# Refining a nanobody against a VOC domain-containing protein

The target is a VOC domain-containing protein from Bacillales, or possibly one domain of it: MKDKLLRVGTIYIPVTNIELSSEWYVNKLGSELSYKDEDKAILNFANQSFFLVKSQINQSLNFYDFCGEERFSLTFEVNGLNALESIHNDFIKKEIKVGEIENRGHTGKNFVFYDLDGNKFDIWSELSPIFKEKYLISQ

The starting binder is a 117-residue nanobody: QLQLVESGGGLVQAGGSLRLSCTASGSTYRMGWFRQGPGKEREFVAVINVKGDITYYVDSVKGRFTISRDNAKNTLYLQMNSLKSEDTAVYYCAAIDAETLTADFYWGKGTRVTVSS

Modelled complex:
């Protein structure tokens, strides 16, 4: 037997204000808040633990590719094109900054959204094979 | 240190409008409005990012209040429409200093808004 990395345990998100961002994630994304203090908050959503950390200004999960284009680090999955469109419309109604629904040269479609600090996230209309199996079992 | 000066408060009838302004003494990152009503804790009203393209409002003012900023003038605005008596409060400007690494809010002294029925 050989020890190995089993899963991503938590994902850290830099934010400038814990109170405002935790409220935003709960109200806008339906996150479950499990802990909060002045410097951090622990949220659960999308089958994942997220850790908001109070950060300096101009920090984010985003990176710039070699052409200088800003990129997201994370893609969330939803179950099908109808779900993608419904969530896109819901985010517009909630006044979340969103991009257009795009074809990116692979199966399904995507759009991006941004949190209060400009952390960029992607949403994809398809379930990866491993998660599709898990999703069907846990229903 | 960053100084913030609010203006535009006053007495207004329910259903009326006011526009608040806040001028900062230097460059700002995130800016926002908070308010404190009689006998209440200070509460969040609205925030806006440095570019002005990401905003967030407390539910009770959504659709009625609009936050905006003019970075060339170091000025923050709050357009308040369809005012209700529960909007009566001292309104505080808040801003993060863009010249420091810390994300702490600096606060103005506040401007009073009274909404009569």
């Amino acid at each position: 037997m050989k020890d190995k990395l089993l899963r991503v345990g938590t994902i850290y998100i830099p934010v400038t204000n814990i109170e405002l961002s935790s409220e935003w994630y709960v109200n806008k994304l339906g996150s479950e808040l499990s802990y909060k203090d002045e410097d951090k908050a622990i949220l659960n959503f999308a089958n994942q633990s997220f850790f908001l950390v109070k950060s300096q200004i101009n920090q984010s999960l985003n990176f710039y590719d070699f052409c200088g284009e800003e990129r997201f680090s994370l893609t969330f999955e939803v179950n099908g094109l109808n779900a993608l469109e419904s969530i896109h419309n819901d985010f517009i109604k909630k006044e979340i900054k969103v991009g257009e629904i795009e074809n990116r040269g692979h199966t399904g479609k995507n759009f991006v959204f941004y949190d209060l600090d400009g952390n960029k996230f992607d949403i994809w209309s398809e379930l990866s094979p491993i998660f599709k199996e898990k999703y069907l079992i846990s229903q | 240190q960053l100084q913030l000066v609010e203006s535009g408060g006053g007495l207004v009838q329910a259903g009326g409008s006011l526009r608040l302004s806040c001028t900062a003494s230097g460059s700002t990152y995130r800016m926002g409005w908070f308010r404190q009503g009689p006998g209440k804790e200070r509460e969040f009203v609205a925030v806006i990012n440095v570019k002005g393209d990401i905003t967030y409002y407390v539910d009770s003012v959504k659709g009625r209040f609009t936050i905006s900023r003019d970075n060339a003038k170091n000025t923050l605005y709050l357009q308040m429409n369809s005012l209700k008596s529960e909007d009566t409060a001292v309104y505080y400007c808040a801003a993060i200093d863009a010249e420091t690494l810390t994300a702490d809010f600096y606060w103005g002294k506040g401007t009073r808004v009274t909404v009569s029925s």

The site combines a helical face of the target (Leu20, Glu23, Trp24, Lys28) with loop residues (Thr16, Gln56 to Asn58, Lys97, Leu116, Asp117) and Lys54 on a strand. Residues are numbered sequentially along each chain, not by an antibody scheme. All structures and binding effects here come from computation rather than measurement.

## 1. V47W/I54K

This pair is predicted to weaken binding greatly. In the starting design, binder Val47 rests against target Leu20, and binder Ile54 against target Lys97 and Leu116. The variant cannot be placed reliably. Tryptophan may crowd the site, or the new lysine may repel Lys97, but their effects cannot be separated.

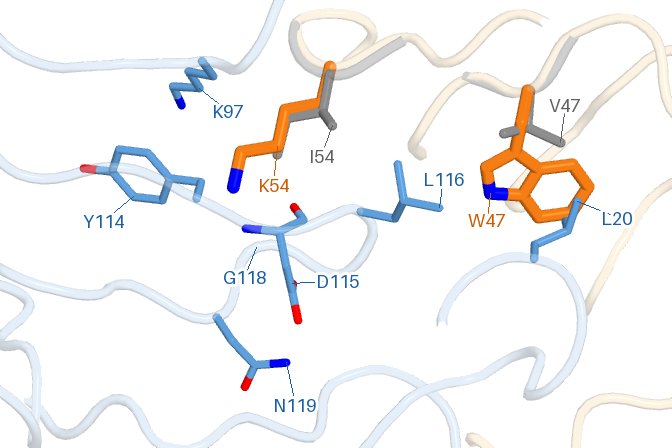
V47W/I54K laid onto the earlier pose, with old side chains gray, new ones orange and target residues, including Leu20, Lys97 and Leu116, blue. Dashes in these pictures mark polar contacts in a single prediction; the text follows the consensus of the predictions, so the two can differ.

## 2. Y29F

Y29F comes out far behind in the prediction. Binder Tyr29 lies against target Ile57 and Asn58 and hydrogen-bonds to the Asn58 backbone. Phenylalanine lacks only the hydroxyl, yet gives no dependable binding mode, suggesting that this group helps seat the ring.

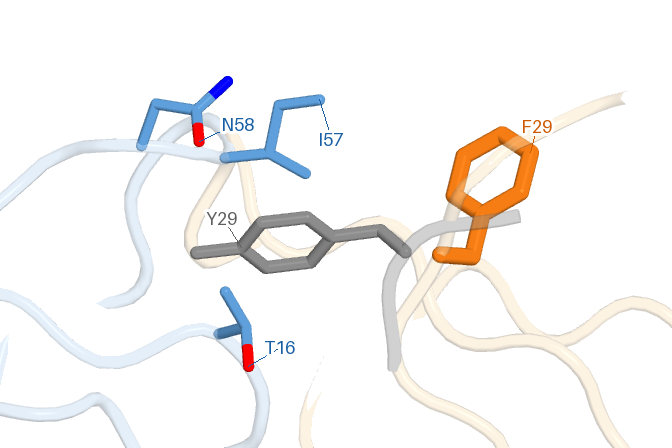
Y29F overlaid on the earlier pose, beside target Thr16, Ile57 and Asn58.

## 3. T102D

T102D is predicted to strengthen binding. Both threonine and aspartate at this binder position only graze target Ile57, so the contacts do not explain the gain. This variant becomes the working design.

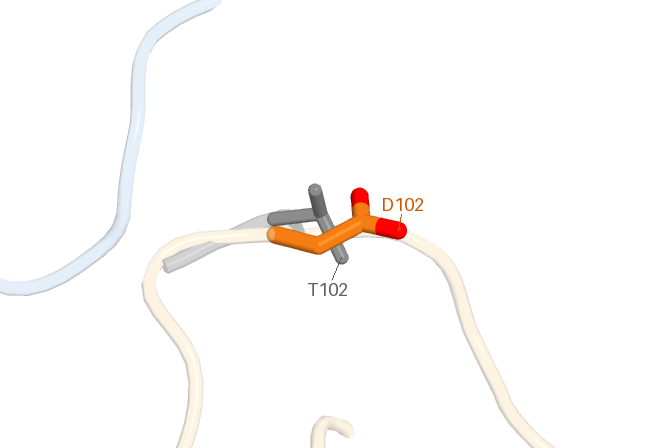
T102D, with no target residue near enough to be drawn.

## 4. A98F

A98F is predicted to diminish binding sharply. Binder Ala98 just reaches target Ile57, and with phenylalanine no convincing complex emerges. There may be too little room for a ring where a methyl group sat. Alanine stays.

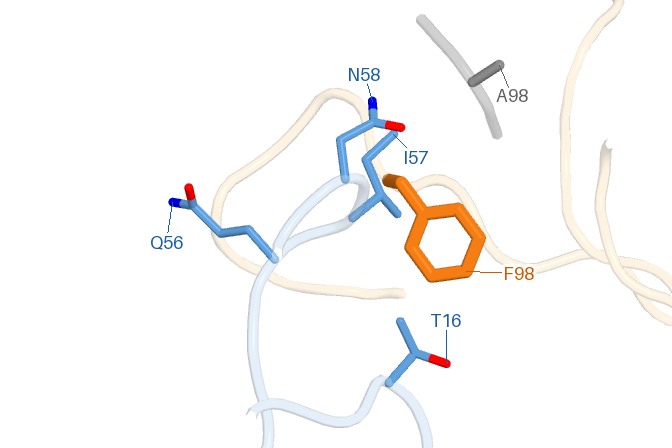
A98F laid onto the earlier pose, near target Thr16, Gln56, Ile57 and Asn58.

## 5. L101G

L101G leaves predicted binding about level. Binder Leu101 leans on target Gln56 and forms a backbone-to-backbone hydrogen bond with target Ile57. Glycine gives up the packing but keeps the bond, which suggests that the side chain adds little. The working design retains leucine.

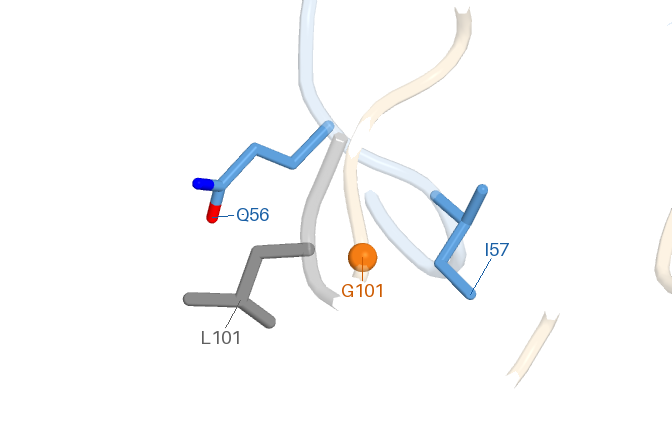
L101G beside target Gln56 and Ile57.

## 6. V47F/L101G

Together these substitutions come out far behind in the prediction. Binder Val47 only brushes target Leu20 in the working design, whereas Phe47 sits against target Leu116. Binder Gly101 keeps its backbone bond, and binder Arg30 gains packing with target Thr16 and Asp117. These added contacts do not account for the loss, and the pair is dropped.

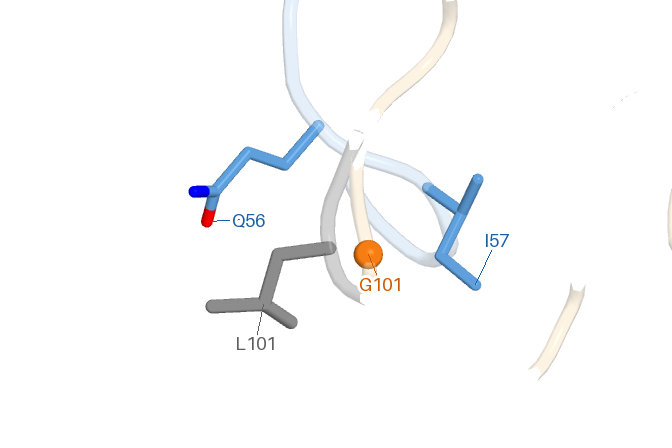
The L101G substitution of this pair, with target Gln56 and Ile57.

## 7. V47F

Alone, V47F is predicted to weaken binding, though less than the preceding pair. The ring again meets target Leu116. Binder Arg30 trades its hydrogen bond to the Leu116 backbone for one to the backbone of target Asp117, against which it also packs. The larger side chain may therefore disturb the way this arginine sits. Valine is retained.

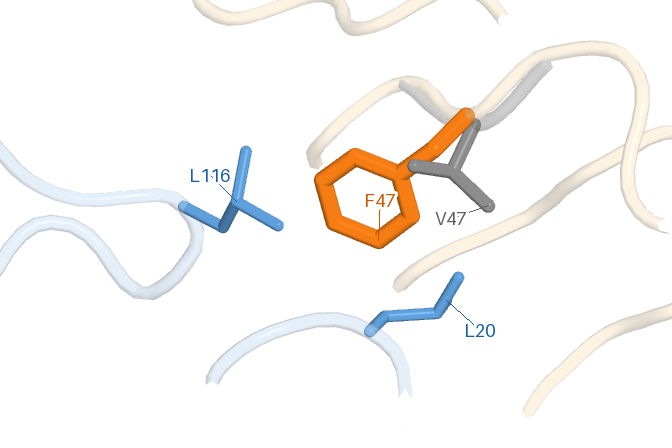
V47F with target Leu20 and Leu116.

## 8. Y29T

Y29T is predicted to diminish binding greatly, and it is discarded. The variant has no reliable placement on the target. Threonine has a hydroxyl, but is probably too short to reproduce the binder tyrosine's packing against target Ile57 or its bond to the Asn58 backbone.

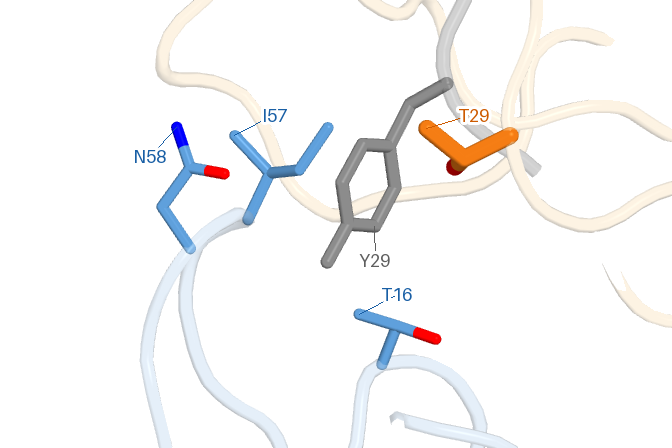
Y29T near target Thr16, Ile57 and Asn58.

## 9. L101G/D104E

This pair makes no appreciable difference to predicted binding. Binder Gly101 again keeps its backbone bond to target Ile57, while binder Glu104 preserves the salt bridge that aspartate made with target Lys54. The flexible lysine seems to accommodate either length of acid. The working design is unchanged.

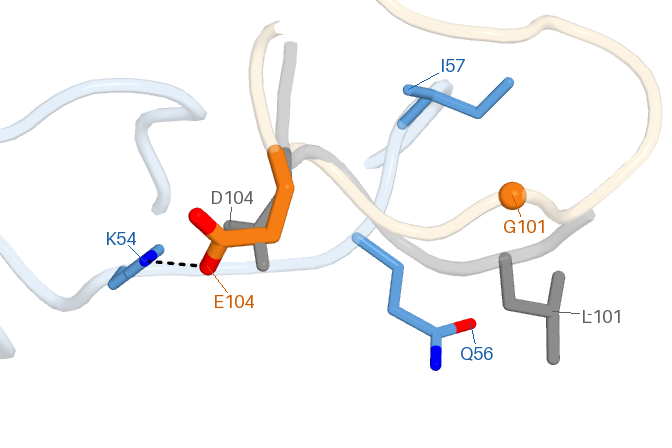
L101G/D104E with target Lys54, Gln56 and Ile57.

## 10. Y29W/A103Y

The prediction puts Y29W/A103Y far behind the working design. Binder Tyr29 had engaged target Ile57 and Asn58, and binder Ala103 had nestled against target Thr16. With both enlarged, the model finds no trustworthy arrangement. Crowding at either position is plausible, and neither substitution is kept.

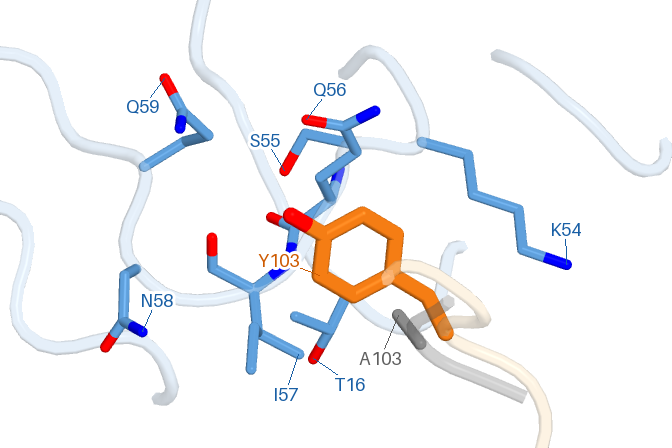
A103Y overlaid on the earlier pose, with target Thr16 and Lys54 through Gln59.

## 11. Y29G/R30L

Y29G/R30L is predicted to weaken binding and is set aside. Binder Gly29 makes no lasting target contact. Binder Arg30 had hydrogen bonds to target Thr16 and the Leu116 backbone, plus a salt bridge to Asp117, whereas leucine merely skims Thr16.

Elsewhere, binder Tyr56 gains a hydrogen bond to target Asn27, and binder Ile96 meets Thr16. These contacts may help explain why the loss is smaller than in the earlier steps that replace Tyr29.

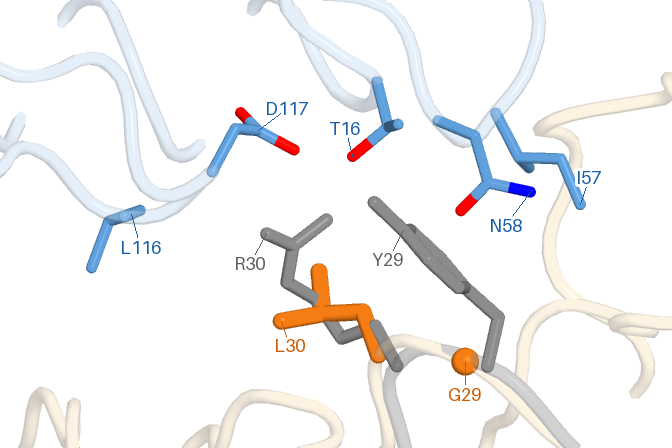
Y29G/R30L with target Thr16, Ile57, Asn58, Leu116 and Asp117.

## 12. R30K/Y56L

These substitutions are predicted to diminish binding severely. Binder Tyr56 had hydrogen-bonded to target Glu23 and lain against target Trp24, Lys28 and Leu116. Leucine lacks both its ring and its hydroxyl, while lysine at binder position 30 keeps the charge but offers fewer hydrogen-bond donors than arginine. No well-defined complex results. Either change could be responsible, and both are dropped.

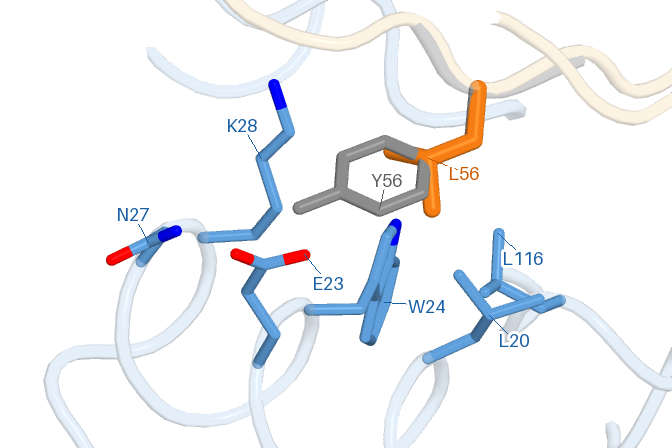
Y56L laid onto the earlier pose, among target residues including Glu23, Trp24, Lys28 and Leu116.

## 13. R30Q/V50P/L101G

This combination is predicted to boost binding and becomes the working design. Binder Gln30 keeps the hydrogen bond to the target Leu116 backbone but loses the Thr16 bond and the Asp117 salt bridge. Binder position 50 has no persistent target contact as valine or proline, and Gly101 keeps its bond to target Ile57.

Proline might stiffen the binder locally, but the contacts do not explain the gain, and no single substitution can be credited. The salt bridge does appear dispensable in this setting.

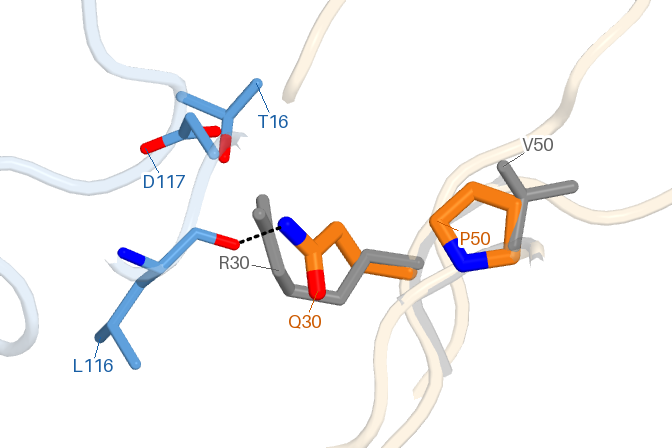
R30Q/V50P with target Thr16, Leu116 and Asp117.

## 14. Y29R/I54V/A103L

This triple substitution comes out far behind in the prediction and is not kept. It removes the binder ring lying on target Ile57 and Asn58, shortens the side chain against target Lys97 and Leu116, and adds bulk beside target Thr16. Any of these could explain why the variant cannot be positioned with confidence.

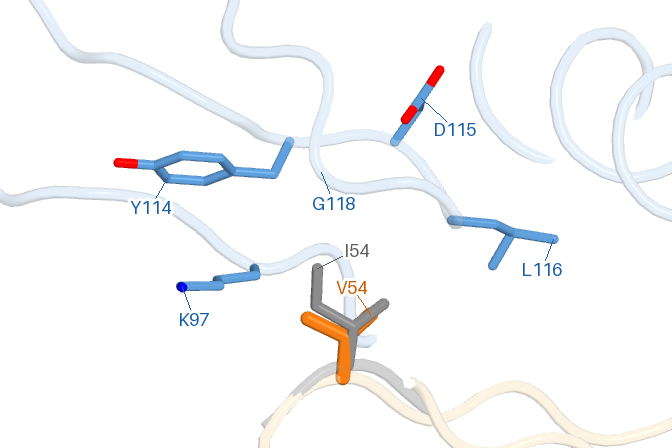
I54V overlaid on the earlier pose, near target Lys97, Tyr114, Asp115, Leu116 and Gly118.

## 15. V47F/D104E

V47F/D104E is predicted to strengthen binding, and both substitutions enter the working design. Binder Val47 no longer had a stable target contact, whereas Phe47 spans target Leu20 and Leu116, a hydrophobic pair well suited to an aromatic ring. Binder Glu104 maintains the salt bridge to target Lys54. Binder Gln30 gains packing against target Thr16, and binder Tyr29 loses its packing against target Asn58.

The contrast with steps 6 and 7 suggests that phenylalanine fits better once binder Arg30 has become glutamine. Pro50 and Glu104 also differ from those steps, so this remains an inference.

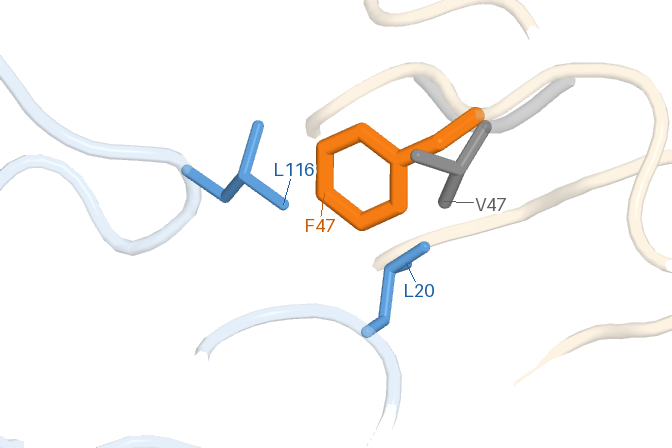
V47F beside target Leu20 and Leu116.

## 16. G101L

G101L leaves predicted binding essentially unchanged. Binder Leu101 regains contact with target Gln56 and keeps the backbone bond to Ile57, while binder Tyr29 again rests on target Asn58. As in step 5, the side chain seems to matter little. Glycine stays.

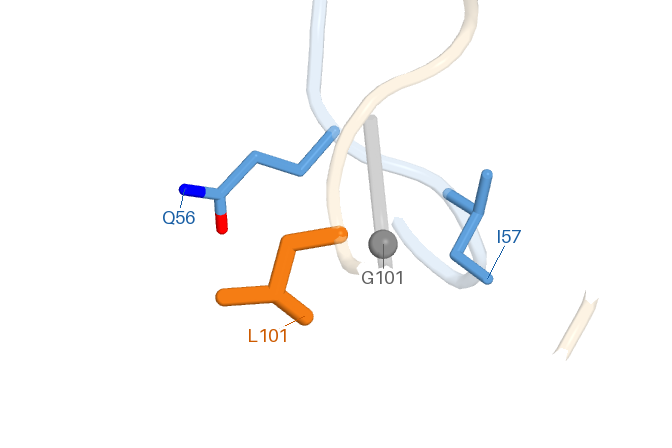
G101L with target Gln56 and Ile57.

## The final design and what the target favors

The best design comes from step 15 and carries R30Q/V47F/V50P/L101G/T102D/D104E. It comes out far ahead of the start in the prediction, with a confidently modelled interface.

Its sequence is: QLQLVESGGGLVQAGGSLRLSCTASGSTYQMGWFRQGPGKEREFVAFINPKGDITYYVDSVKGRFTISRDNAKNTLYLQMNSLKSEDTAVYYCAAIDAETGDAEFYWGKGTRVTVSS

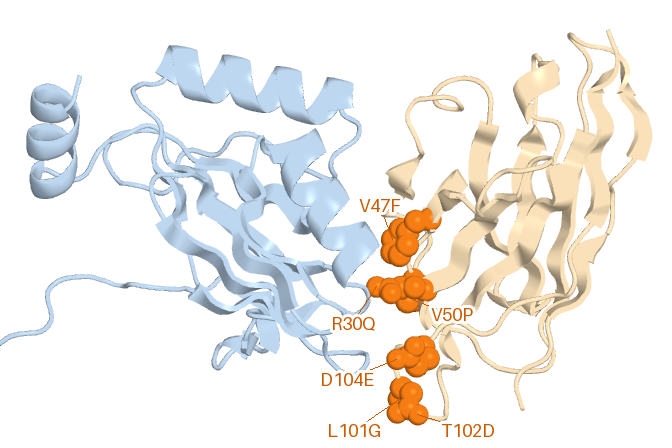
The final complex, with the target pale blue, the binder pale orange and side chains that differ from the start as orange spheres.

The predictions favor a binder that covers target Leu20 and Leu116 with hydrophobic side chains, here Phe44, Phe47, Ile54 and Tyr56. Tyr56 also lies along the target helix and, in the final design, hydrogen-bonds to Asn27. Binder position 29 favors tyrosine, which engages target Ile57 and the Asn58 backbone. Every variant replacing it falls behind, although several carry other substitutions too.

Polar contacts complete the modelled interface. Binder Gln30 ends up hydrogen-bonded to target Thr16 and Asp117, and acids at binder positions 53 and 104 pair with target Lys97 and Lys54, respectively. Binder position 101 bonds through its backbone and accepts glycine or leucine, while aspartate is preferred to threonine at 102 for reasons the contacts leave open.

The predictions argue against a large ring at binder position 98 and against combining Phe47 with Arg30. Less certainly, because these changes are tried only in combination, they also discourage enlarging binder Ala103 or replacing Ile54 or Tyr56.